# Fitting a minibinder to MarR

How does a small helical protein grip a surface where alanines and leucines lie beside charged side chains? Covering nonpolar groups is favorable, but burying a charge without a partner is costly. That is the problem posed by this site on MarR, the multiple antibiotic resistance protein of Pseudomonadota.

Target: MDTPSETLSRISTGIFHANGLLTAWGDRFAADLGLTSSRWQMLGALAQAAAPQTSPQLGERMGMSRQGAQKQLNLLLADGLVAAADNPAHKRSPLYSLTADGAALYEKIHLRWMRQAEEWTADLDAEELAAAENVLRKLAEKVKAAG

Starting binder: DPEEVQRIIGELRYAVYALQFYIREPGELPPERVRELIDEARRLLPVAREYLAEGQSEFTEEQIRATIAAAEELLA

Here is the predicted structure of the unmutated complex.
Amino acid sequence: MDTPSETLSRISTGIFHANGLLTAWGDRFAADLGLTSSRWQMLGALAQAAAPQTSPQLGERMGMSRQGAQKQLNLLLADGLVAAADNPAHKRSPLYSLTADGAALYEKIHLRWMRQAEEWTADLDAEELAAAENVLRKLAEKVKAAG
Amino acid sequence: DPEEVQRIIGELRYAVYALQFYIREPGELPPERVRELIDEARRLLPVAREYLAEGQSEFTEEQIRATIAAAEELLA
Repeated sequence: MDTPSETLSRISTGIFHANGLLTAWGDRFAADLGLTSSRWQMLGALAQAAAPQTSPQLGERMGMSRQGAQKQLNLLLADGLVAAADNPAHKRSPLYSLTADGAALYEKIHLRWMRQAEEWTADLDAEELAAAENVLRKLAEKVKAAG
Repeated sequence: DPEEVQRIIGELRYAVYALQFYIREPGELPPERVRELIDEARRLLPVAREYLAEGQSEFTEEQIRATIAAAEELLA
């Protein structure tokens, strides 16, 4: 039985490895819809937030820089998948939301993903999935607190 | 709660957009997903109406009214 610290070290390395694999897989999975993993993730962040979001809010939500989030938003704006609106609280920070076209595209890829996820989870224990989700959330909280 | 209002309006708006997509596009509807979206819209619509009367949201009154009207048409 490894110590919790040793287990956490392997989990941390596993997160970086899985990110690379999922990103490459997601690029191929979504390519016929004109999406990359990054564009797909931004559409998902907007859909899950529901409320209009600023670029810094989306960056925080996605675990990326404000500049990286803005670059993705500019591409989605150009394709008509998101819209920018005035932000009465902060005039230099537009609020972003999905357009009808953005919502339709996300709905299509999300439904496709859920079918894939059903296949992949057929041999996974619900308790294992819940534990993994909880550990990822807590780790993210600890990293954010550490500054 | 202003944050809750924005979330509720946004969730209803997404459900409306997704339902319009499924109805408009050729092909067979995904029945379980469409049911989920209808159930969500039914749950959120009366709450959105209440918040329109109170006038508190990042969405404009015009956007909220349009969302409510579209939801009512879809659920009729």

Every structure and binding effect here is calculated, and none is measured. All mutations are in the binder, and each mutant is compared with the running best, initially the starting design.

## 1. Tyr22Ser and Leu29Ile

Q: What follows from Tyr22Ser in helix 1, with Leu29Ile in the next loop?

A: The pair is predicted to diminish binding sharply, leaving no reliable pose. Tyr22 packs against and hydrogen-bonds to target Glu107, which serine is probably too short to reach. Leu29 has no steady contact, although either mutation could contribute.

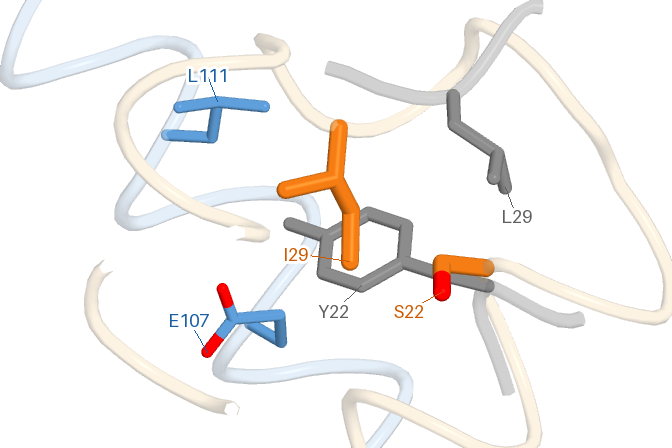
Tyr22Ser and Leu29Ile overlaid on the earlier pose near target Glu107 and Leu111, with old side chains gray, new ones orange and target residues blue. Here and below, any dashes link polar atoms that lie close in one sampled model; the text counts only contacts that most of the models share.

## 2. Arg13Val and Glu58Leu

Q: What if two charges become nonpolar, through Arg13Val in helix 1 and Glu58Leu in a loop?

A: Predicted binding holds level. Valine cannot make arginine's hydrogen bond to the target's Leu98 backbone, while Leu58 settles against target Leu95, which glutamate only grazes. Binder Tyr22 also loses hold of target Glu107. Gains and losses may cancel.

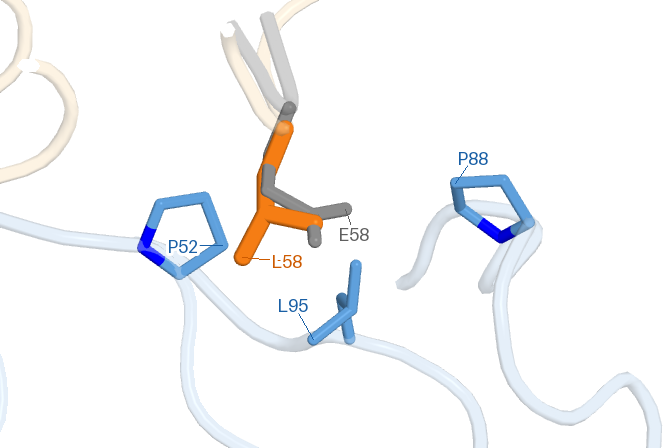
Glu58Leu near target Pro52, Pro88 and Leu95.

## 3. Pro30Gly and Phe59Met

Q: How do two loop mutations, Pro30Gly and Phe59Met, fare?

A: They are predicted to diminish binding greatly. Pro30 rests on target Leu111 and Phe59 on target Pro52, but the mutant cannot be placed confidently. Exchanging rings for flexible residues may loosen either contact.

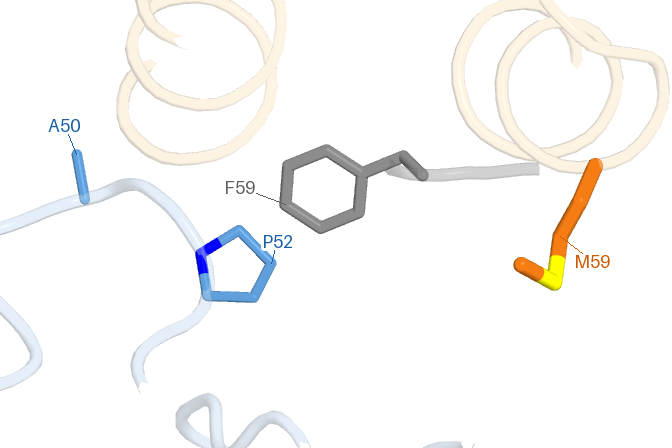
Phe59Met overlaid on the earlier pose, near target Ala50 and Pro52.

## 4. Tyr22Lys and Phe59Asp

Q: Can charges replace aromatic rings, as in Tyr22Lys and Phe59Asp?

A: This mutant is predicted to diminish binding severely and has no dependable pose. Lysine could in principle pair with target Glu107, but lacks tyrosine's flat face, and aspartate is a poor cover for target Pro52. Their effects cannot be separated.

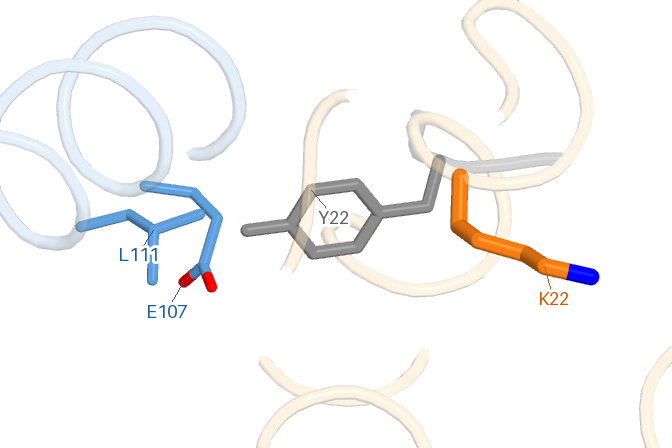
Tyr22Lys overlaid on the earlier pose, near target Glu107 and Leu111.

## 5. Tyr14His and Phe21Leu

Q: What about two smaller side chains in helix 1, Tyr14His and Phe21Leu?

A: Together they are predicted to diminish binding steeply. Tyr14 packs against target Ala47, Leu98, Ala103 and Tyr106 and hydrogen-bonds to Glu107, while Phe21 covers target Ala104 and Lys108. No convincing pose remains, perhaps because the replacements underfill these spaces.

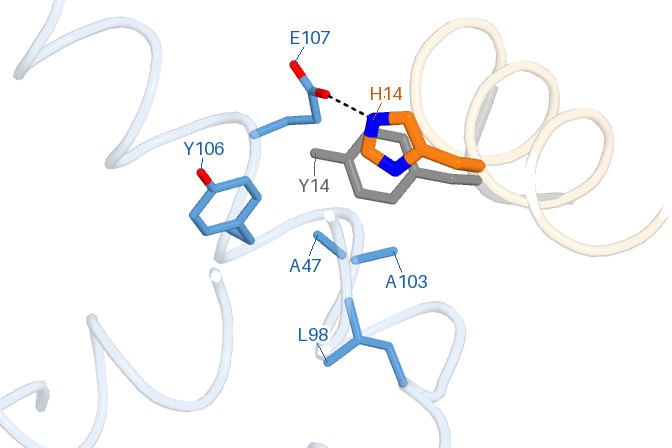
Tyr14His near target Ala47, Leu98, Ala103, Tyr106 and Glu107.

## 6. Ala18Met

Q: What does added bulk do in helix 1, with Ala18Met?

A: This single mutation is predicted to diminish binding drastically. Ala18 lies against target Glu107, and with methionine the pose becomes uncertain. The gap probably has room for little more than a methyl group.

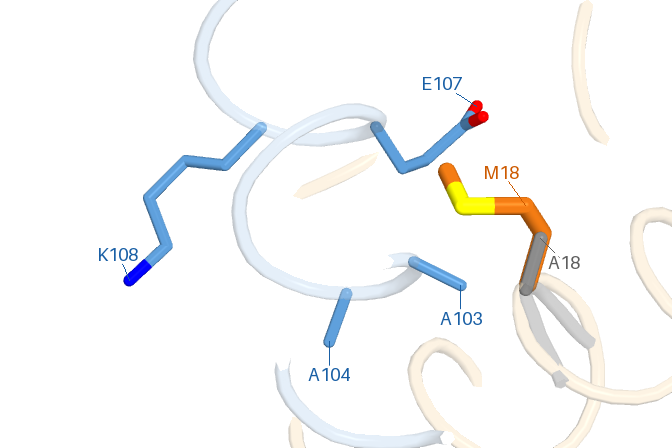
Ala18Met overlaid on the earlier pose, near target Ala103, Ala104, Glu107 and Lys108.

## 7. Leu29Ile

Q: What does Leu29Ile do alone?

A: Predicted binding is essentially unchanged. Neither isomer steadily touches the target, which points to Tyr22Ser as the likely problem in the first mutant.

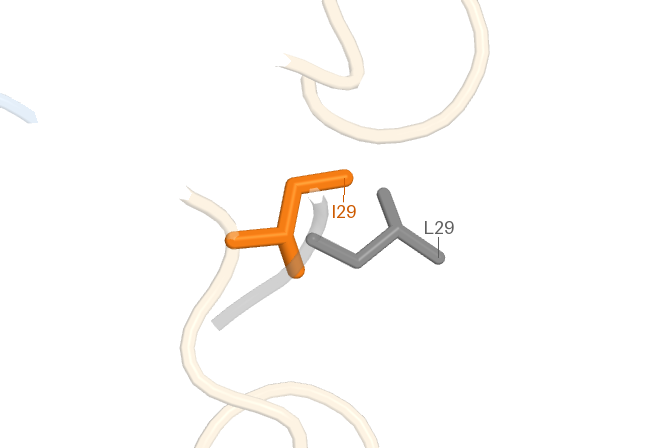
Leu29Ile, with no target residue close enough to draw.

## 8. Gln6Asn

Q: Does shortening an amide early in helix 1, Gln6Asn, matter?

A: Gln6Asn is predicted to boost binding, and this mutant becomes the running best. Both amides pack against target Ala51, and binder Tyr14 loses its hydrogen bond to the target's Glu107 backbone, so the contacts do not explain the gain.

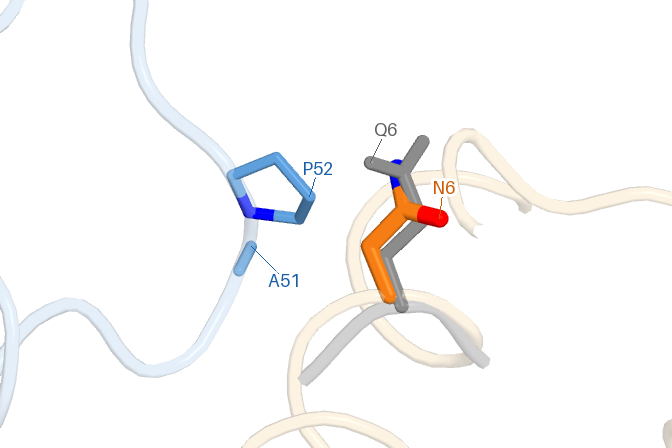
Gln6Asn near target Ala51 and Pro52.

## 9. Tyr17Phe and Glu58Asp

Q: What comes of trimming two side chains, with Tyr17Phe in helix 1 and Glu58Asp in a loop?

A: The pair is predicted to boost binding and joins Asn6 in the running best. Phe17 keeps tyrosine's packing on target Thr99, Ala100 and Ala103, and Asp58, like the glutamate in the Asn6 design, lies against target Pro52 and Leu95. Binder Arg13 loses a hydrogen bond to target Ser97. Nothing here shows which mutation helps.

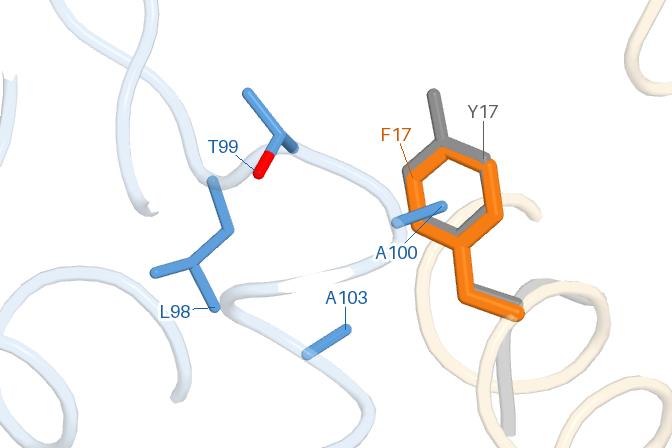
Tyr17Phe near target Leu98, Thr99, Ala100 and Ala103.

## 10. Arg33Tyr and Phe59Tyr

Q: How does the binder take two new tyrosines, Arg33Tyr in helix 2 and Phe59Tyr in a loop?

A: They are predicted to diminish binding heavily. Arg33's salt bridge to target Glu107 gives way to a neutral hydrogen bond and packing, while Tyr59 touches target Ala51 as well as Pro52. New contacts appear, including a salt bridge from binder Glu25 to target Lys108, but binder Tyr14 leaves target Leu98 and Ala103, and binder Tyr22 loses its hydrogen bond. The additions apparently cannot repay these central losses.

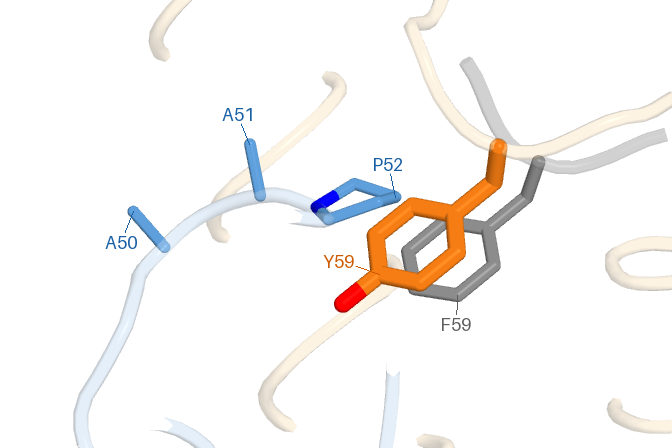
Phe59Tyr near target Ala50, Ala51 and Pro52.

## 11. Ala66Glu

Q: What does a charge in helix 3, Ala66Glu, do?

A: It leaves predicted binding about the same. Neither residue steadily contacts the target, though binder Arg13 regains its hydrogen bond to target Ser97.

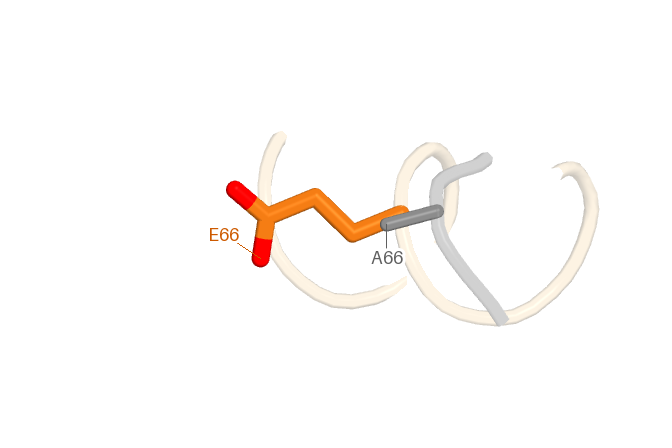
Ala66Glu, with no target residue close enough to draw.

## 12. Leu29Ile

Q: How does Leu29Ile behave alongside Asn6, Phe17 and Asp58?

A: Again, no real change in binding is predicted. This loop side chain still forms no lasting contact with the target.

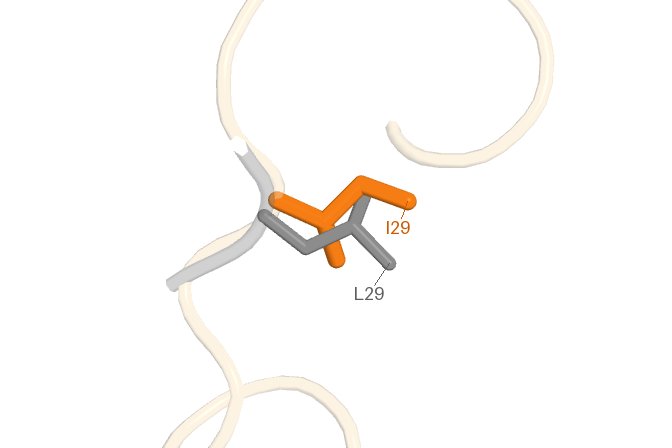
Leu29Ile, without any target residue near enough to show.

## 13. Phe17Tyr and Ala66Glu

Q: What if Phe17Tyr restores the hydroxyl, together with Ala66Glu?

A: Binding is expected to stay level. Either ring covers target Thr99, Ala100 and Ala103, and Glu66 makes no steady contact. Since Ala66Glu alone is neutral, the hydroxyl seems unimportant. That hints at Asp58 as the source of the earlier gain, though Glu58Asp is never tested alone.

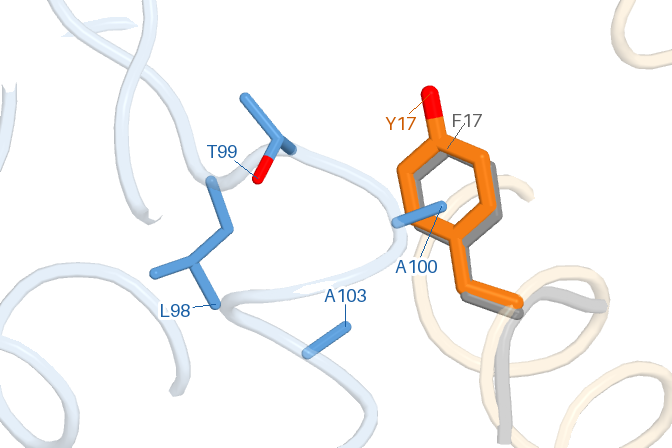
Phe17Tyr near target Leu98, Thr99, Ala100 and Ala103.

## 14. Ile8Ala

Q: What happens when Ile8Ala removes bulk from helix 1?

A: The predicted effect on binding is negligible. Neither side chain engages the target, and a new contact between binder Phe59 and target Ala51 brings no evident benefit.

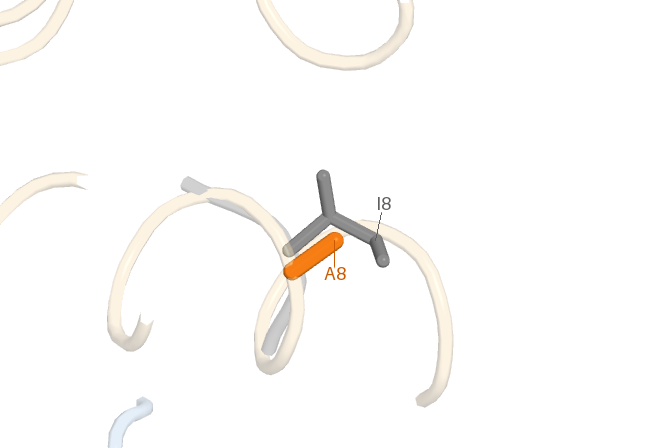
Ile8Ala, with no target residue close enough to draw.

## 15. Phe17Lys

Q: How does a positive charge fare in helix 1, with Phe17Lys?

A: Lysine is predicted to diminish binding profoundly, and no trustworthy pose emerges. The patch formed by target Thr99, Ala100 and Ala103 accepts either aromatic ring, but probably offers a charge little compensation for shedding water.

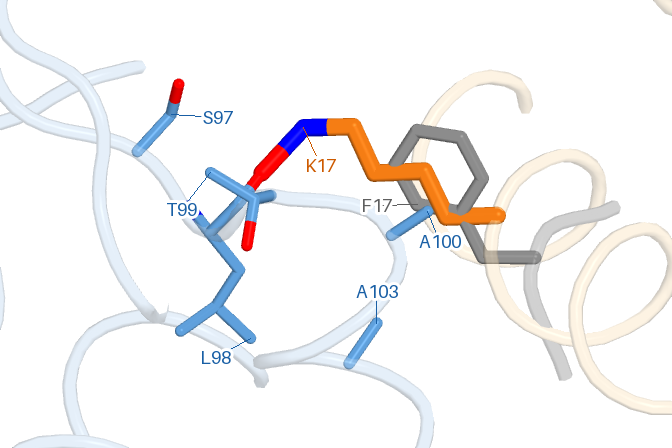
Phe17Lys overlaid on the earlier pose, near target Ser97, Leu98, Thr99, Ala100 and Ala103.

## 16. Tyr14Asn

Q: Can a small amide stand in for a phenol, as in Tyr14Asn?

A: The swap is predicted to diminish binding by a wide margin. Tyrosine's extensive packing and its hydrogen bonds to target Glu107 give way to a hydrogen bond with the target's Ala47 backbone. Binder Tyr22 also loses Glu107, and new contacts from binder Leu29 and Phe59 do not compensate. As with histidine, a smaller polar residue seems unable to fill the site.

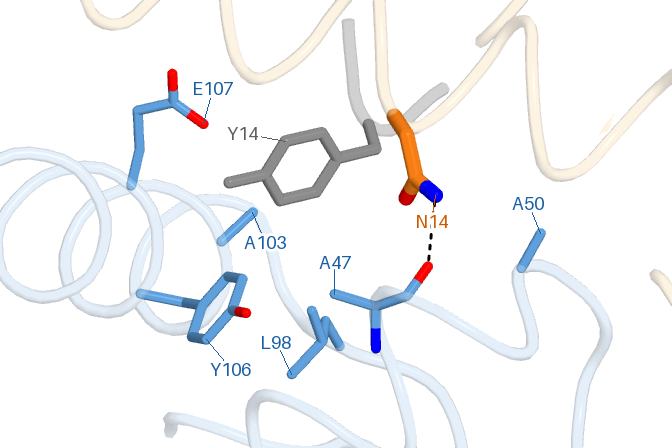
Tyr14Asn near target Ala47, Ala50, Leu98, Ala103, Tyr106 and Glu107.

## 17. Glu11Lys

Q: What does reversing a charge in helix 1, Glu11Lys, do?

A: Predicted binding hardly moves. Both side chains merely brush target Ala50, which has no charge to favor either.

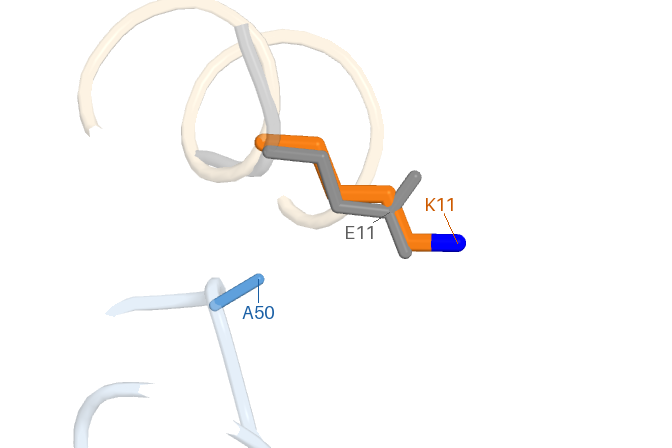
Glu11Lys near target Ala50.

## What the target wants

The best design overall carries Gln6Asn, Tyr17Phe and Glu58Asp. It is predicted to boost binding over the start, with a confidently modelled interface.

Final binder: DPEEVNRIIGELRYAVFALQFYIREPGELPPERVRELIDEARRLLPVAREYLAEGQSDFTEEQIRATIAAAEELLA

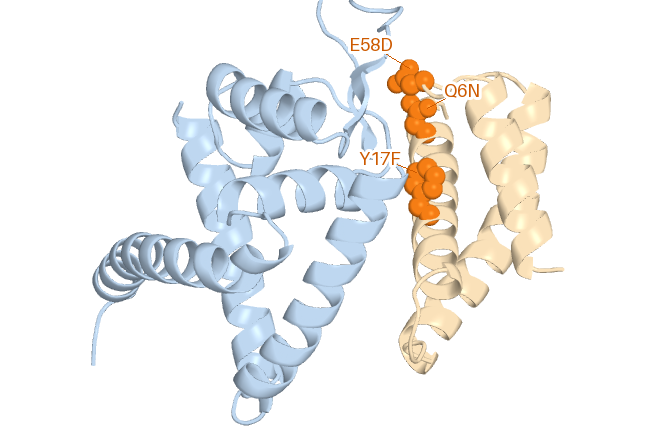
The final complex, with the target pale blue, the binder pale orange and side chains that differ from the start as orange spheres.

The predictions favor an aromatic face on helix 1. Tyr14 fills the space among target Ala47, Leu98, Ala103 and Tyr106, phenylalanine or tyrosine at position 17 covers target Thr99, Ala100 and Ala103, and Phe21 lies over target Ala104 and Lys108. Target Glu107 is the polar hub, with hydrogen bonds from binder Tyr14 and Tyr22, a salt bridge from Arg33, and little Ala18 tucked against it.

At the edges, the predictions favor Asn6 by target Ala51, Pro30 on target Leu111, and Asp58 and Phe59 by target Pro52, although only Asn6 is tested alone. Binder positions 8, 11, 29 and 66 tolerate the substitutions tried. The changes to avoid are a small polar residue at 14, lysine at 17, bulk at 18 and, less certainly, giving up the ring at 22 or the positive charge at 33.